Q: The starting design is an antibody Fv against a bacterial anti-sigma factor antagonist.

Target: MDLNLKKSGNAVIIYLAGRLDVHLSADIEKEINKLINTEPDSHFVLNLKDVEYMSSSGLRIFVSTMRILKEKKRKLVLCNMNSAVKKIFEVVELTDMFDIFNSEAEALEFLKNF

Starting design: VH: QVQLQESGPGLVKPSETLSLTCTVSGFSVSDYKLHWVRQAPGKGLEWLGVISLDESAAYNTPFTSRLTISVDTSKNQFSLKLSSVTAADTAVYYCARLSRQALDHWGQGTLVTVSS VL: EIVLTQSPDFQSVTPKEKVTITCRASQSVSSSVHWYQQKPDQSPKLLIKHTSDLESGIPSRFSGSGSGTDFTLTINSLEAEDAATYYCQQSDYFRKTFGQGTKLEIK

Structure prediction before any mutation:
């Protein structure tokens, strides 16, 4: 699959959409892992505006990607979660683990510190 | 029991570096975002910055060139260094823990005076 | 940056009265406004999180409400121990901002 993405400053913005089930999450992980290497100096923003639902497989990919980027001194940030997705993060107690923003603009402003 | 305690010199000369340490207990510094906030005498609260779980820090805009926040996980501590201080940096300095987007626990604060 | 403006700056109040403190944000914030109490010579203490959620151990005479740009802290029957400075704080943005504070004194 081809990721919908945009480069802005020191970041690559990845626009995810739909229901992040087992199959879609595996495809996203594959493309993100390629992007980690082809954009080695960029932080990542996951824009979740169009994400309707998050499975445990989707959460695992976000944690894994964050850990890979952390080892490379790079950040993964999230933005534009709807209330359903936000609740899933709260239930599994992952909200404080991530840097989560209400807007893409706020996420990009945060990343200017790095 | 969750506790935070600031420590460091109470007097710093102008143009030098202010250096403070926050020692925490009842939780690990690696599990929470940790903040520095200051309060000039008779004034309100001013947010300085945060260190995140990945040990990266972000700062309030006026301080981006002078402020460093770091963590030492082996000692369960995090630190503040503010360079090139002036009398305007005289304040009580607080460390605080973020939980569920609120600063739920604060240290007792330490007064730092910048004077010749 | 989101500027939070509190009103009033200062109020002298009689015990048992209802007190209302307002906090106005320079732009819309969701339910991520928090309230802190700071008594003389003490560190701030969290009272209310997420606009209206009372922190554990805080007396029920404290309540919070609001949305968008306008938020309110209410003390329904003021007690002498409530003499303090009160701060609102937003957390919708990583750069935290506080209101300038509202000082309450007891007559």
């Amino acid at each position: 699959m081809d990721l919908n993405l945009k480069k802005s400053g020191n970041a690559v913005i990845i626009y995810l959409a739909g229901r992040l089930d087992v199959h879609l999450s595996a495809d996203i992980e594959k493309e993100i892992n390629k992007l980690i290497n082809t954009e080695p100096d960029s932080h990542f923003v996951l824009n979740l505006k169009d994400v309707e639902y998050m499975s445990s497989s989707g959460l695992r990919i976000f944690v894994s990607t964050m850990r890979i980027l952390k080892e490379k001194k790079r950040k993964l940030v999230l933005c534009n979660m709807n209330s359903a997705v936000k609740k899933i993060f709260e239930v599994v107690e992952l909200t404080d683990m991530f840097d989560i923003f209400n807007s893409e603009a706020e996420a990009l402003e945060f990343l200017k510190n790095f | 029991q969750v506790q935070l305690q600031e420590s460091g010199p109470g007097l710093v000369k102008p143009s030098e570096t202010l250096s403070l340490t926050c020692t925490v207990s009842g939780f690990s510094v690696s599990d929470y975002k940790l903040h520095w906030v200051r309060q000039a005498p008779g004034k309100g609260l001013e947010w300085l910055g945060v260190i995140s779980l990945d040990e990266s820090a972000a700062y309030n805009t006026p301080f981006t060139s002078r402020l460093t926040i770091s963590v030492d996980t082996s000692k369960n501590q995090f630190s503040l260094k503010l360079s090139s201080v002036t009398a305007a940096d005289t304040a009580v300095y607080y460390c605080a823990r973020l939980s569920r987007q609120a600063l739920d626990h604060w240290g007792q604060g330490t007064l730092v005076t910048v004077s010749s | 940056e989101i500027v939070l403006t509190q009103s009033p700056d200062f109020q002298s109040v009689t015990p048992k009265e209802k007190v209302t403190i307002t906090c106005r944000a320079s732009q819309s914030v969701s339910s991520s406004v928090h309230w802190y109490q700071q008594k003389p010579d003490q560190s701030p203490k969290l009272l209310i999180k997420h606009t209206s959620d009372l922190e554990s151990g805080i007396p029920s005479r404290f309540s919070g409400s609001g949305s968008g740009t306008d938020f309110t802290l209410t003390i329904n029957s003021l007690e002498a121990e409530d003499a303090a400075t009160y701060y609102c704080q937003q957390s919708d943005y990583f750069r935290k901002t506080f209101g300038q504070g509202t000082k309450l004194e007891i007559k």

How does it sit?

A: All structures and outcomes here are computed, not measured. With each chain numbered sequentially, heavy-chain Lys33, Ser52, Asp54 and Ser56 make polar contacts around target Lys75 and Asp99. Heavy-chain Ser56 and Ala58 and light-chain Phe94 meet an aromatic patch formed by target Phe101, Phe110 and Phe114.

Q: What does round one do with heavy-chain alanine 57 to tyrosine, plus light-chain tyrosine 93 to histidine and phenylalanine 94 to valine?

A: Ala57 grazes target Asn113 and Phe114, Tyr93 has no steady partner, and Phe94 rests on target Phe101 and Phe110. Predicted binding is much weaker. No reliable pose emerges, but valine may be too small to cover those rings.

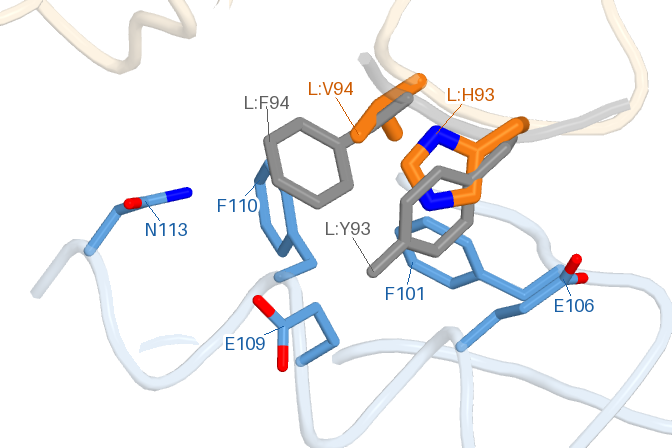
Light-chain tyrosine 93 to histidine and phenylalanine 94 to valine near target Phe101 and Phe110, with old side chains gray, new ones orange and the target blue. Throughout, dashed lines are the polar contacts of just the one model drawn; the text follows the consensus of the predictions, so the two can differ.

Q: And heavy-chain lysine 33 to arginine, with light-chain tyrosine 93 to phenylalanine and arginine 95 to proline?

A: Lys33 forms a salt bridge with target Asp99 and a hydrogen bond to the target's Phe98 backbone; Arg95 pairs with target Glu109. Modelled binding weakens sharply. The placement is uncertain, though proline removes a charge and could distort the loop.

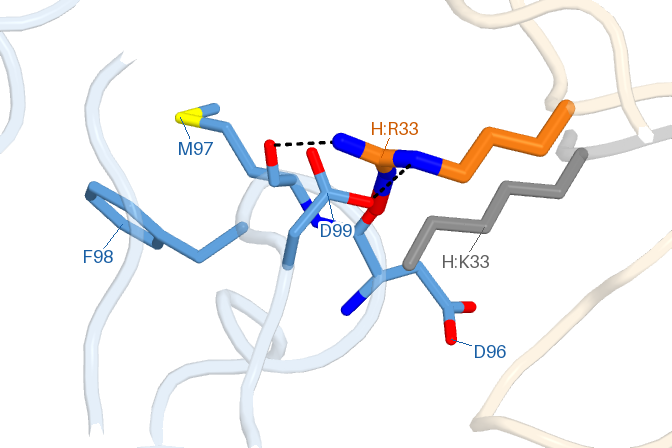
Heavy-chain lysine 33 to arginine near target Phe98 and Asp99.

Q: What about heavy-chain serine 52 to asparagine with light-chain tyrosine 93 to histidine?

A: Only Ser52 has a steady contact, a hydrogen bond to target Asp99. The pair gives weaker predicted binding. New contacts are unclear; asparagine may be too long to keep that bond.

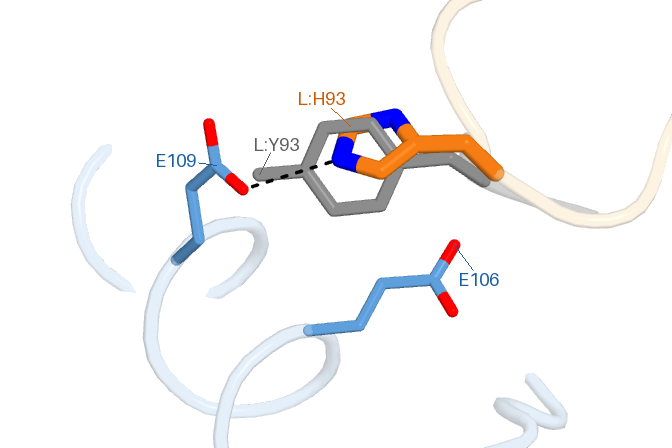
Light-chain tyrosine 93 to histidine near target Glu106 and Glu109.

Q: Round four combines heavy-chain lysine 33 to asparagine and serine 56 to valine with light-chain phenylalanine 94 to tryptophan. What happens?

A: Lys33 holds target Phe98 and Asp99, Ser56 hydrogen-bonds to target Lys75, and both Ser56 and Phe94 touch the aromatic patch. Binding is predicted to be far weaker. There is no dependable structure, but losing a charge and a hydroxyl plausibly breaks the polar contacts.

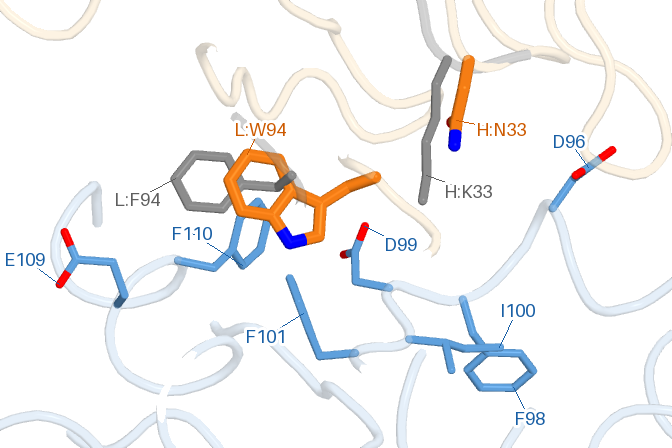
Light-chain phenylalanine 94 to tryptophan and heavy-chain lysine 33 to asparagine near target Asp99 and Phe101.

Q: How about heavy-chain leucine 53 to arginine and light-chain aspartate 92 to isoleucine?

A: Leu53 brushes target Lys70, Asp96 and Met97, while Asp92 skims target Asn102 and Glu106. Computed binding is weaker. The pose is unsettled, and such faint contacts don't explain the loss.

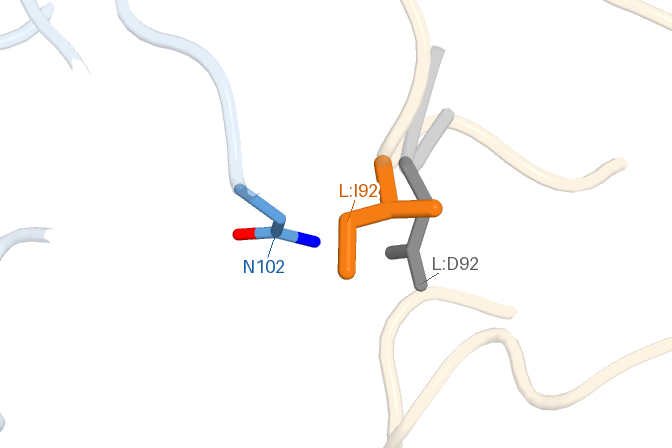
Light-chain aspartate 92 to isoleucine, overlaid on the earlier pose near target Asn102.

Q: And heavy-chain glutamate 55 to glycine and alanine 57 to threonine, with light-chain serine 30 to glycine?

A: Glu55 has no steady partner, Ala57 grazes target Asn113 and Phe114, and Ser30 just reaches target Asn102. Predicted binding becomes much weaker. No clear pose results; the glycines might make their loops too flexible.

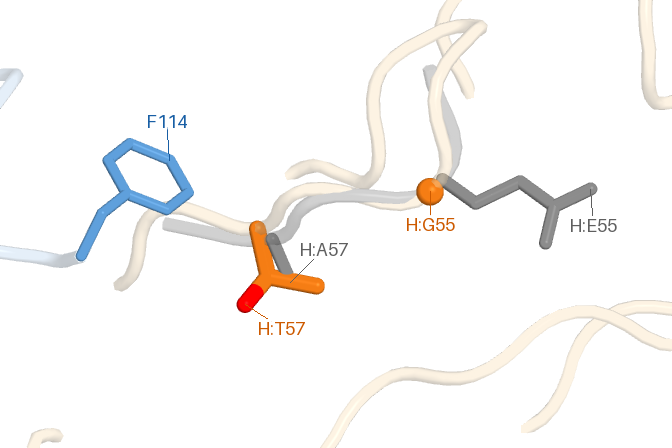
Heavy-chain alanine 57 to threonine and glutamate 55 to glycine near target Phe114.

Q: What comes of heavy-chain serine 56 to tyrosine and alanine 58 to leucine, with light-chain tyrosine 93 to glutamate?

A: Ser56 contacts target Lys75 and Phe114, Ala58 lies against target Phe110, and Tyr93 is unengaged. The prediction is far weaker binding. The geometry is uncertain, but tyrosine could crowd serine's site, and target Glu106 and Glu109 could repel glutamate.

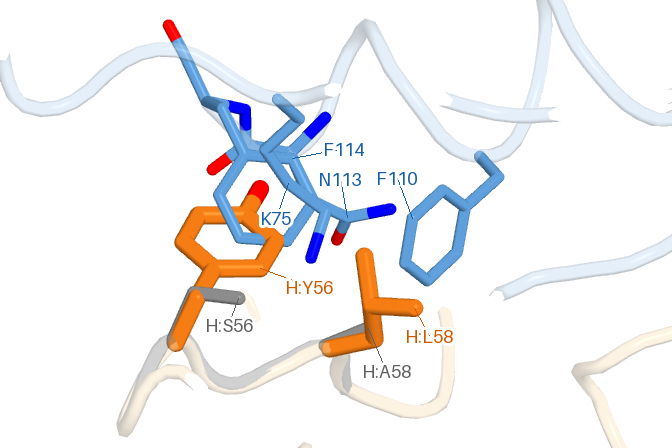
Heavy-chain serine 56 to tyrosine and alanine 58 to leucine, overlaid on the earlier pose near target Lys75, Phe110 and Phe114.

Q: Round eight has heavy-chain arginine 100 to tyrosine, plus light-chain tyrosine 93 to asparagine and phenylalanine 94 to valine. How does it fare?

A: Arg100's backbone hydrogen-bonds to target Asp96, Tyr93 lacks a partner, and Phe94 covers target Phe101 and Phe110. Modelled binding is much weaker, so the start remains the running best. Without a trustworthy pose, the lost Phe94 ring is only a suspect, as in round one.

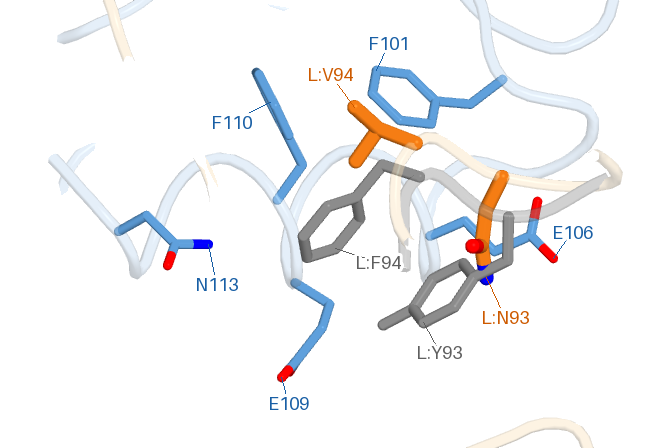
Light-chain phenylalanine 94 to valine and tyrosine 93 to asparagine, overlaid on the earlier pose near target Phe101 and Phe110.

Q: What about heavy-chain alanine 58 to leucine, with light-chain valine 33 to leucine and tyrosine 93 to serine?

A: Only Ala58 has a steady partner, target Phe110. Predicted binding is much stronger, and all three substitutions enter the running best. The pose shifts: heavy-chain Leu58 spans target Phe110, Asn113 and Phe114. Light-chain Asp92 hydrogen-bonds to target Asn102, and target Glu106 meets light-chain Phe94 and, faintly, Ser93. Light-chain Leu33 makes no steady contact.

Leucine 58 probably covers the aromatic patch more fully, though its effect isn't isolated. It also appears in round seven, so the accompanying substitutions evidently matter.

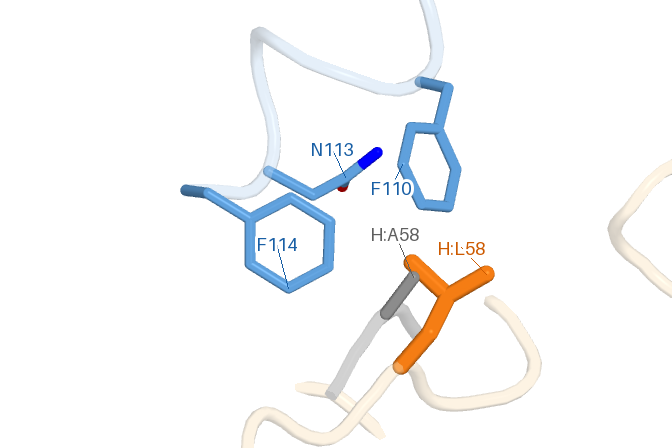
Heavy-chain alanine 58 to leucine near target Phe110, Asn113 and Phe114.

Q: And heavy-chain alanine 57 to lysine and arginine 100 to glutamine, with light-chain phenylalanine 94 to histidine?

A: Ala57 grazes target Phe114, and Arg100 now pairs with target Glu93 besides bonding to Asp96. Phe94 lies against target Phe101, Glu106, Glu109 and Phe110. Computed binding is far weaker than the running best's. New contacts are unresolved; a lost salt bridge and a more polar ring may both contribute.

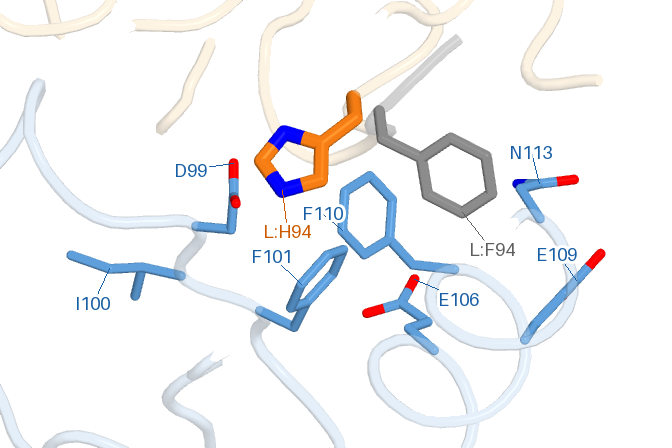
Light-chain phenylalanine 94 to histidine near target Phe101 and Phe110.

Q: What follows from heavy-chain aspartate 54 to tyrosine, leucine 58 to tyrosine and glutamine 101 to asparagine?

A: Asp54 touches target Lys70 and pairs with Lys75, Leu58 covers the aromatic patch, and Gln101 contacts target Thr95 and Asp96. Predicted binding weakens greatly. Tyr54 lies against target Met66, Lys70 and Lys75 without a salt bridge. Tyr58 keeps target Phe110 and hydrogen-bonds to Glu109 but loses Asn113 and Phe114, while Asn101 only brushes target Asp96. Contacts gained elsewhere apparently cannot compensate.

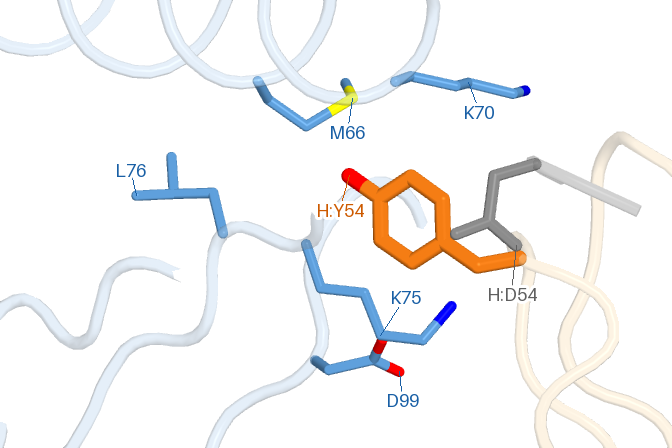
Heavy-chain aspartate 54 to tyrosine near target Met66, Lys70 and Lys75.

Q: And heavy-chain aspartate 54 to isoleucine with leucine 98 to isoleucine?

A: Asp54 engages target Lys70 and Lys75; Leu98 skims target Asp96. Much weaker binding is predicted. The pose is unreliable, but isoleucine cannot form the salt bridge, a likely cost.

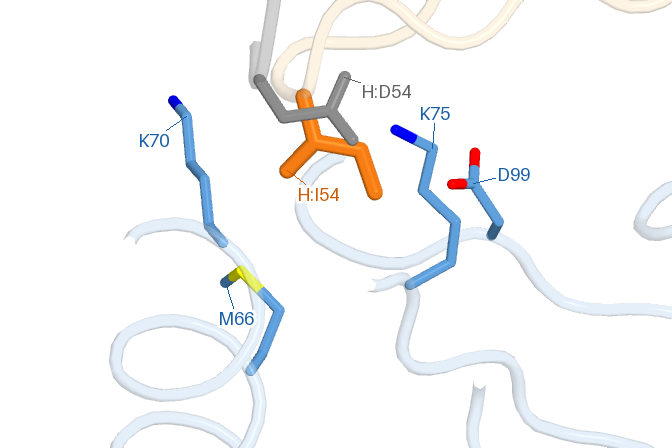
Heavy-chain aspartate 54 to isoleucine near target Lys70 and Lys75.

Q: Round thirteen brings heavy-chain leucine 53 to serine, with light-chain serine 93 to lysine and phenylalanine 94 to glutamate. The result?

A: Leu53's backbone bonds to target Lys70, Ser93 grazes target Glu106, and Phe94 sits on the aromatic patch. Modelled binding is far weaker. In a shifted pose, Ser53 bonds to the target's Met97 backbone, Lys93 finds no partner, and Glu94 touches target Phe110 but approaches target Asp99. Repulsion between those acids may help explain why heavy-chain Leu58 loses target Phe110 and Phe114.

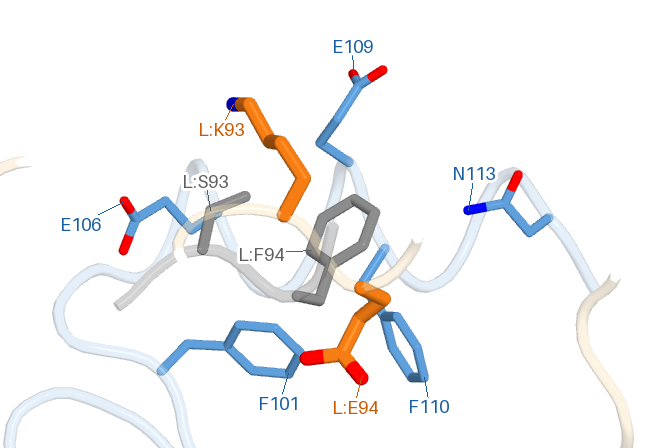
Light-chain phenylalanine 94 to glutamate and serine 93 to lysine near target Phe101, Glu106 and Phe110.

Q: How about heavy-chain leucine 53 to histidine, aspartate 54 to serine and serine 56 to asparagine?

A: Together the old residues hold target Lys70, Lys75 and Phe114. Binding comes out much weaker in the prediction. No convincing pose appears, but the pairing with target Lys75 probably suffers.

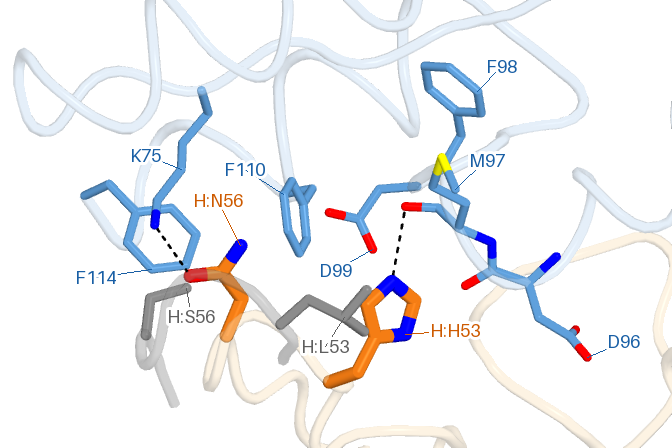
Heavy-chain serine 56 to asparagine and leucine 53 to histidine near target Lys75, Met97 and Phe114.

Q: And heavy-chain serine 99 to arginine with light-chain aspartate 92 to asparagine?

A: Ser99 brushes target Asp96, and Asp92 hydrogen-bonds to target Asn102. Predicted binding is far stronger, and both substitutions join the running best. Asn92 keeps that bond, while Arg99 only grazes target Glu93 and Asp96. Heavy-chain Tyr32 now meets target Asp96, and light-chain Ser30 meets target Asn102. Heavy-chain Gln101 trades its earlier contacts for a bond to the target's Ile100 backbone, and light-chain Phe94 leaves target Glu106.

Both substitutions make the antibody more positive, which may suit this acidic surface, but neither can take sole credit.

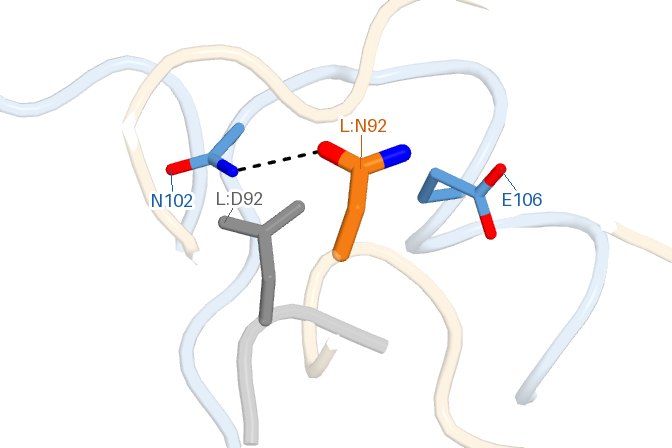
Light-chain aspartate 92 to asparagine near target Asn102 and Glu106.

Q: What about heavy-chain tyrosine 32 to phenylalanine and serine 56 to glycine, with light-chain asparagine 92 to leucine?

A: Tyr32 touches target Asp96, Ser56 contacts target Lys75 and Phe114, and Asn92 bonds to target Asn102. Computed binding weakens steeply. The placement is doubtful, though stripping hydrogen-bonding groups is a plausible cause.

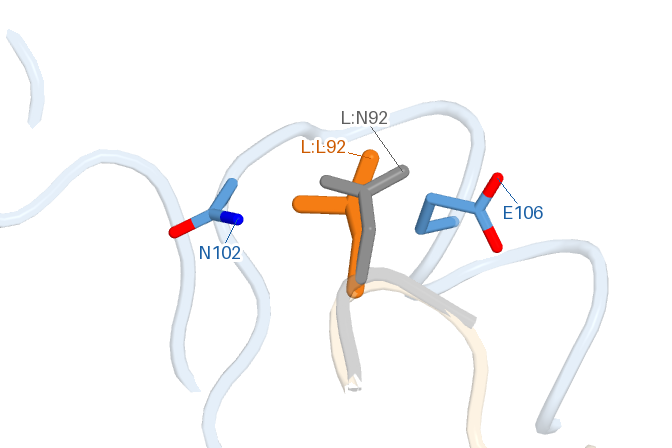
Light-chain asparagine 92 to leucine, overlaid on the earlier pose near target Asn102 and Glu106.

Q: And heavy-chain alanine 57 to valine, leucine 58 to phenylalanine and glutamine 101 to isoleucine?

A: Ala57 skims target Phe114, Leu58 spans target Phe110, Asn113 and Phe114, and Gln101 bonds to target Ile100. Expected binding is much weaker. Contacts can't be assigned, but the rigid ring may fit poorly, and isoleucine lacks glutamine's amide.

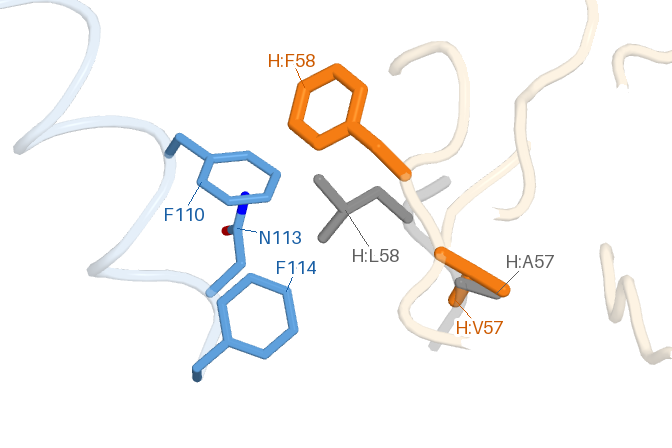
Heavy-chain leucine 58 to phenylalanine and alanine 57 to valine near target Phe110 and Phe114.

Q: What do heavy-chain lysine 33 to serine and aspartate 54 to leucine do?

A: The old residues form salt bridges with target Asp99 and Lys75, respectively. Predicted binding is far weaker. No firm pose emerges, plausibly because both charge pairs are gone.

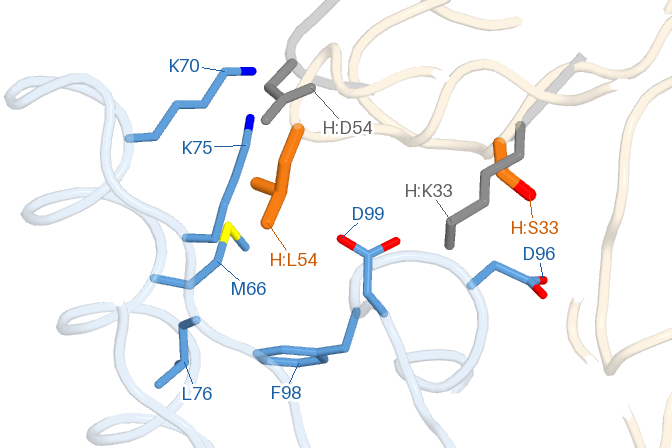
Heavy-chain aspartate 54 to leucine and lysine 33 to serine near target Lys75 and Asp99.

Q: Which design is best overall?

A: Round fifteen's, with a confidently modelled interface and much stronger predicted binding than the start. It carries heavy-chain Leu58 and Arg99 and light-chain Leu33, Asn92 and Ser93.

Final design: VH: QVQLQESGPGLVKPSETLSLTCTVSGFSVSDYKLHWVRQAPGKGLEWLGVISLDESALYNTPFTSRLTISVDTSKNQFSLKLSSVTAADTAVYYCARLRRQALDHWGQGTLVTVSS VL: EIVLTQSPDFQSVTPKEKVTITCRASQSVSSSLHWYQQKPDQSPKLLIKHTSDLESGIPSRFSGSGSGTDFTLTINSLEAEDAATYYCQQSNSFRKTFGQGTKLEIK

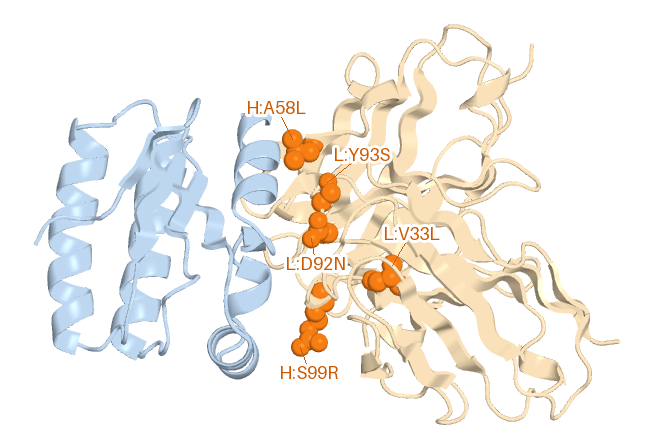
The final complex, with the target pale blue, the antibody pale orange and side chains that differ from the start as orange spheres.

Q: What does this target want from a binder?

A: The predictions favor hydrophobic cover for target Phe101, Phe110 and Phe114, supplied by heavy-chain Leu58 and light-chain Phe94. Beside it, they favor matched charges, with heavy-chain Lys33 facing target Asp99 and heavy-chain Asp54 facing target Lys75, supported by the small hydroxyl side chain of heavy-chain Ser56. Amides at light-chain 92 and heavy-chain 101 suit target Asn102 and the Ile100 backbone, and a more positive charge near the target's acids appears helpful.

They disfavor removing those salt bridges, replacing light-chain Phe94 or heavy-chain Ser56, and putting aromatic rings at heavy-chain 58. Since every round combines substitutions, each preference remains an inference.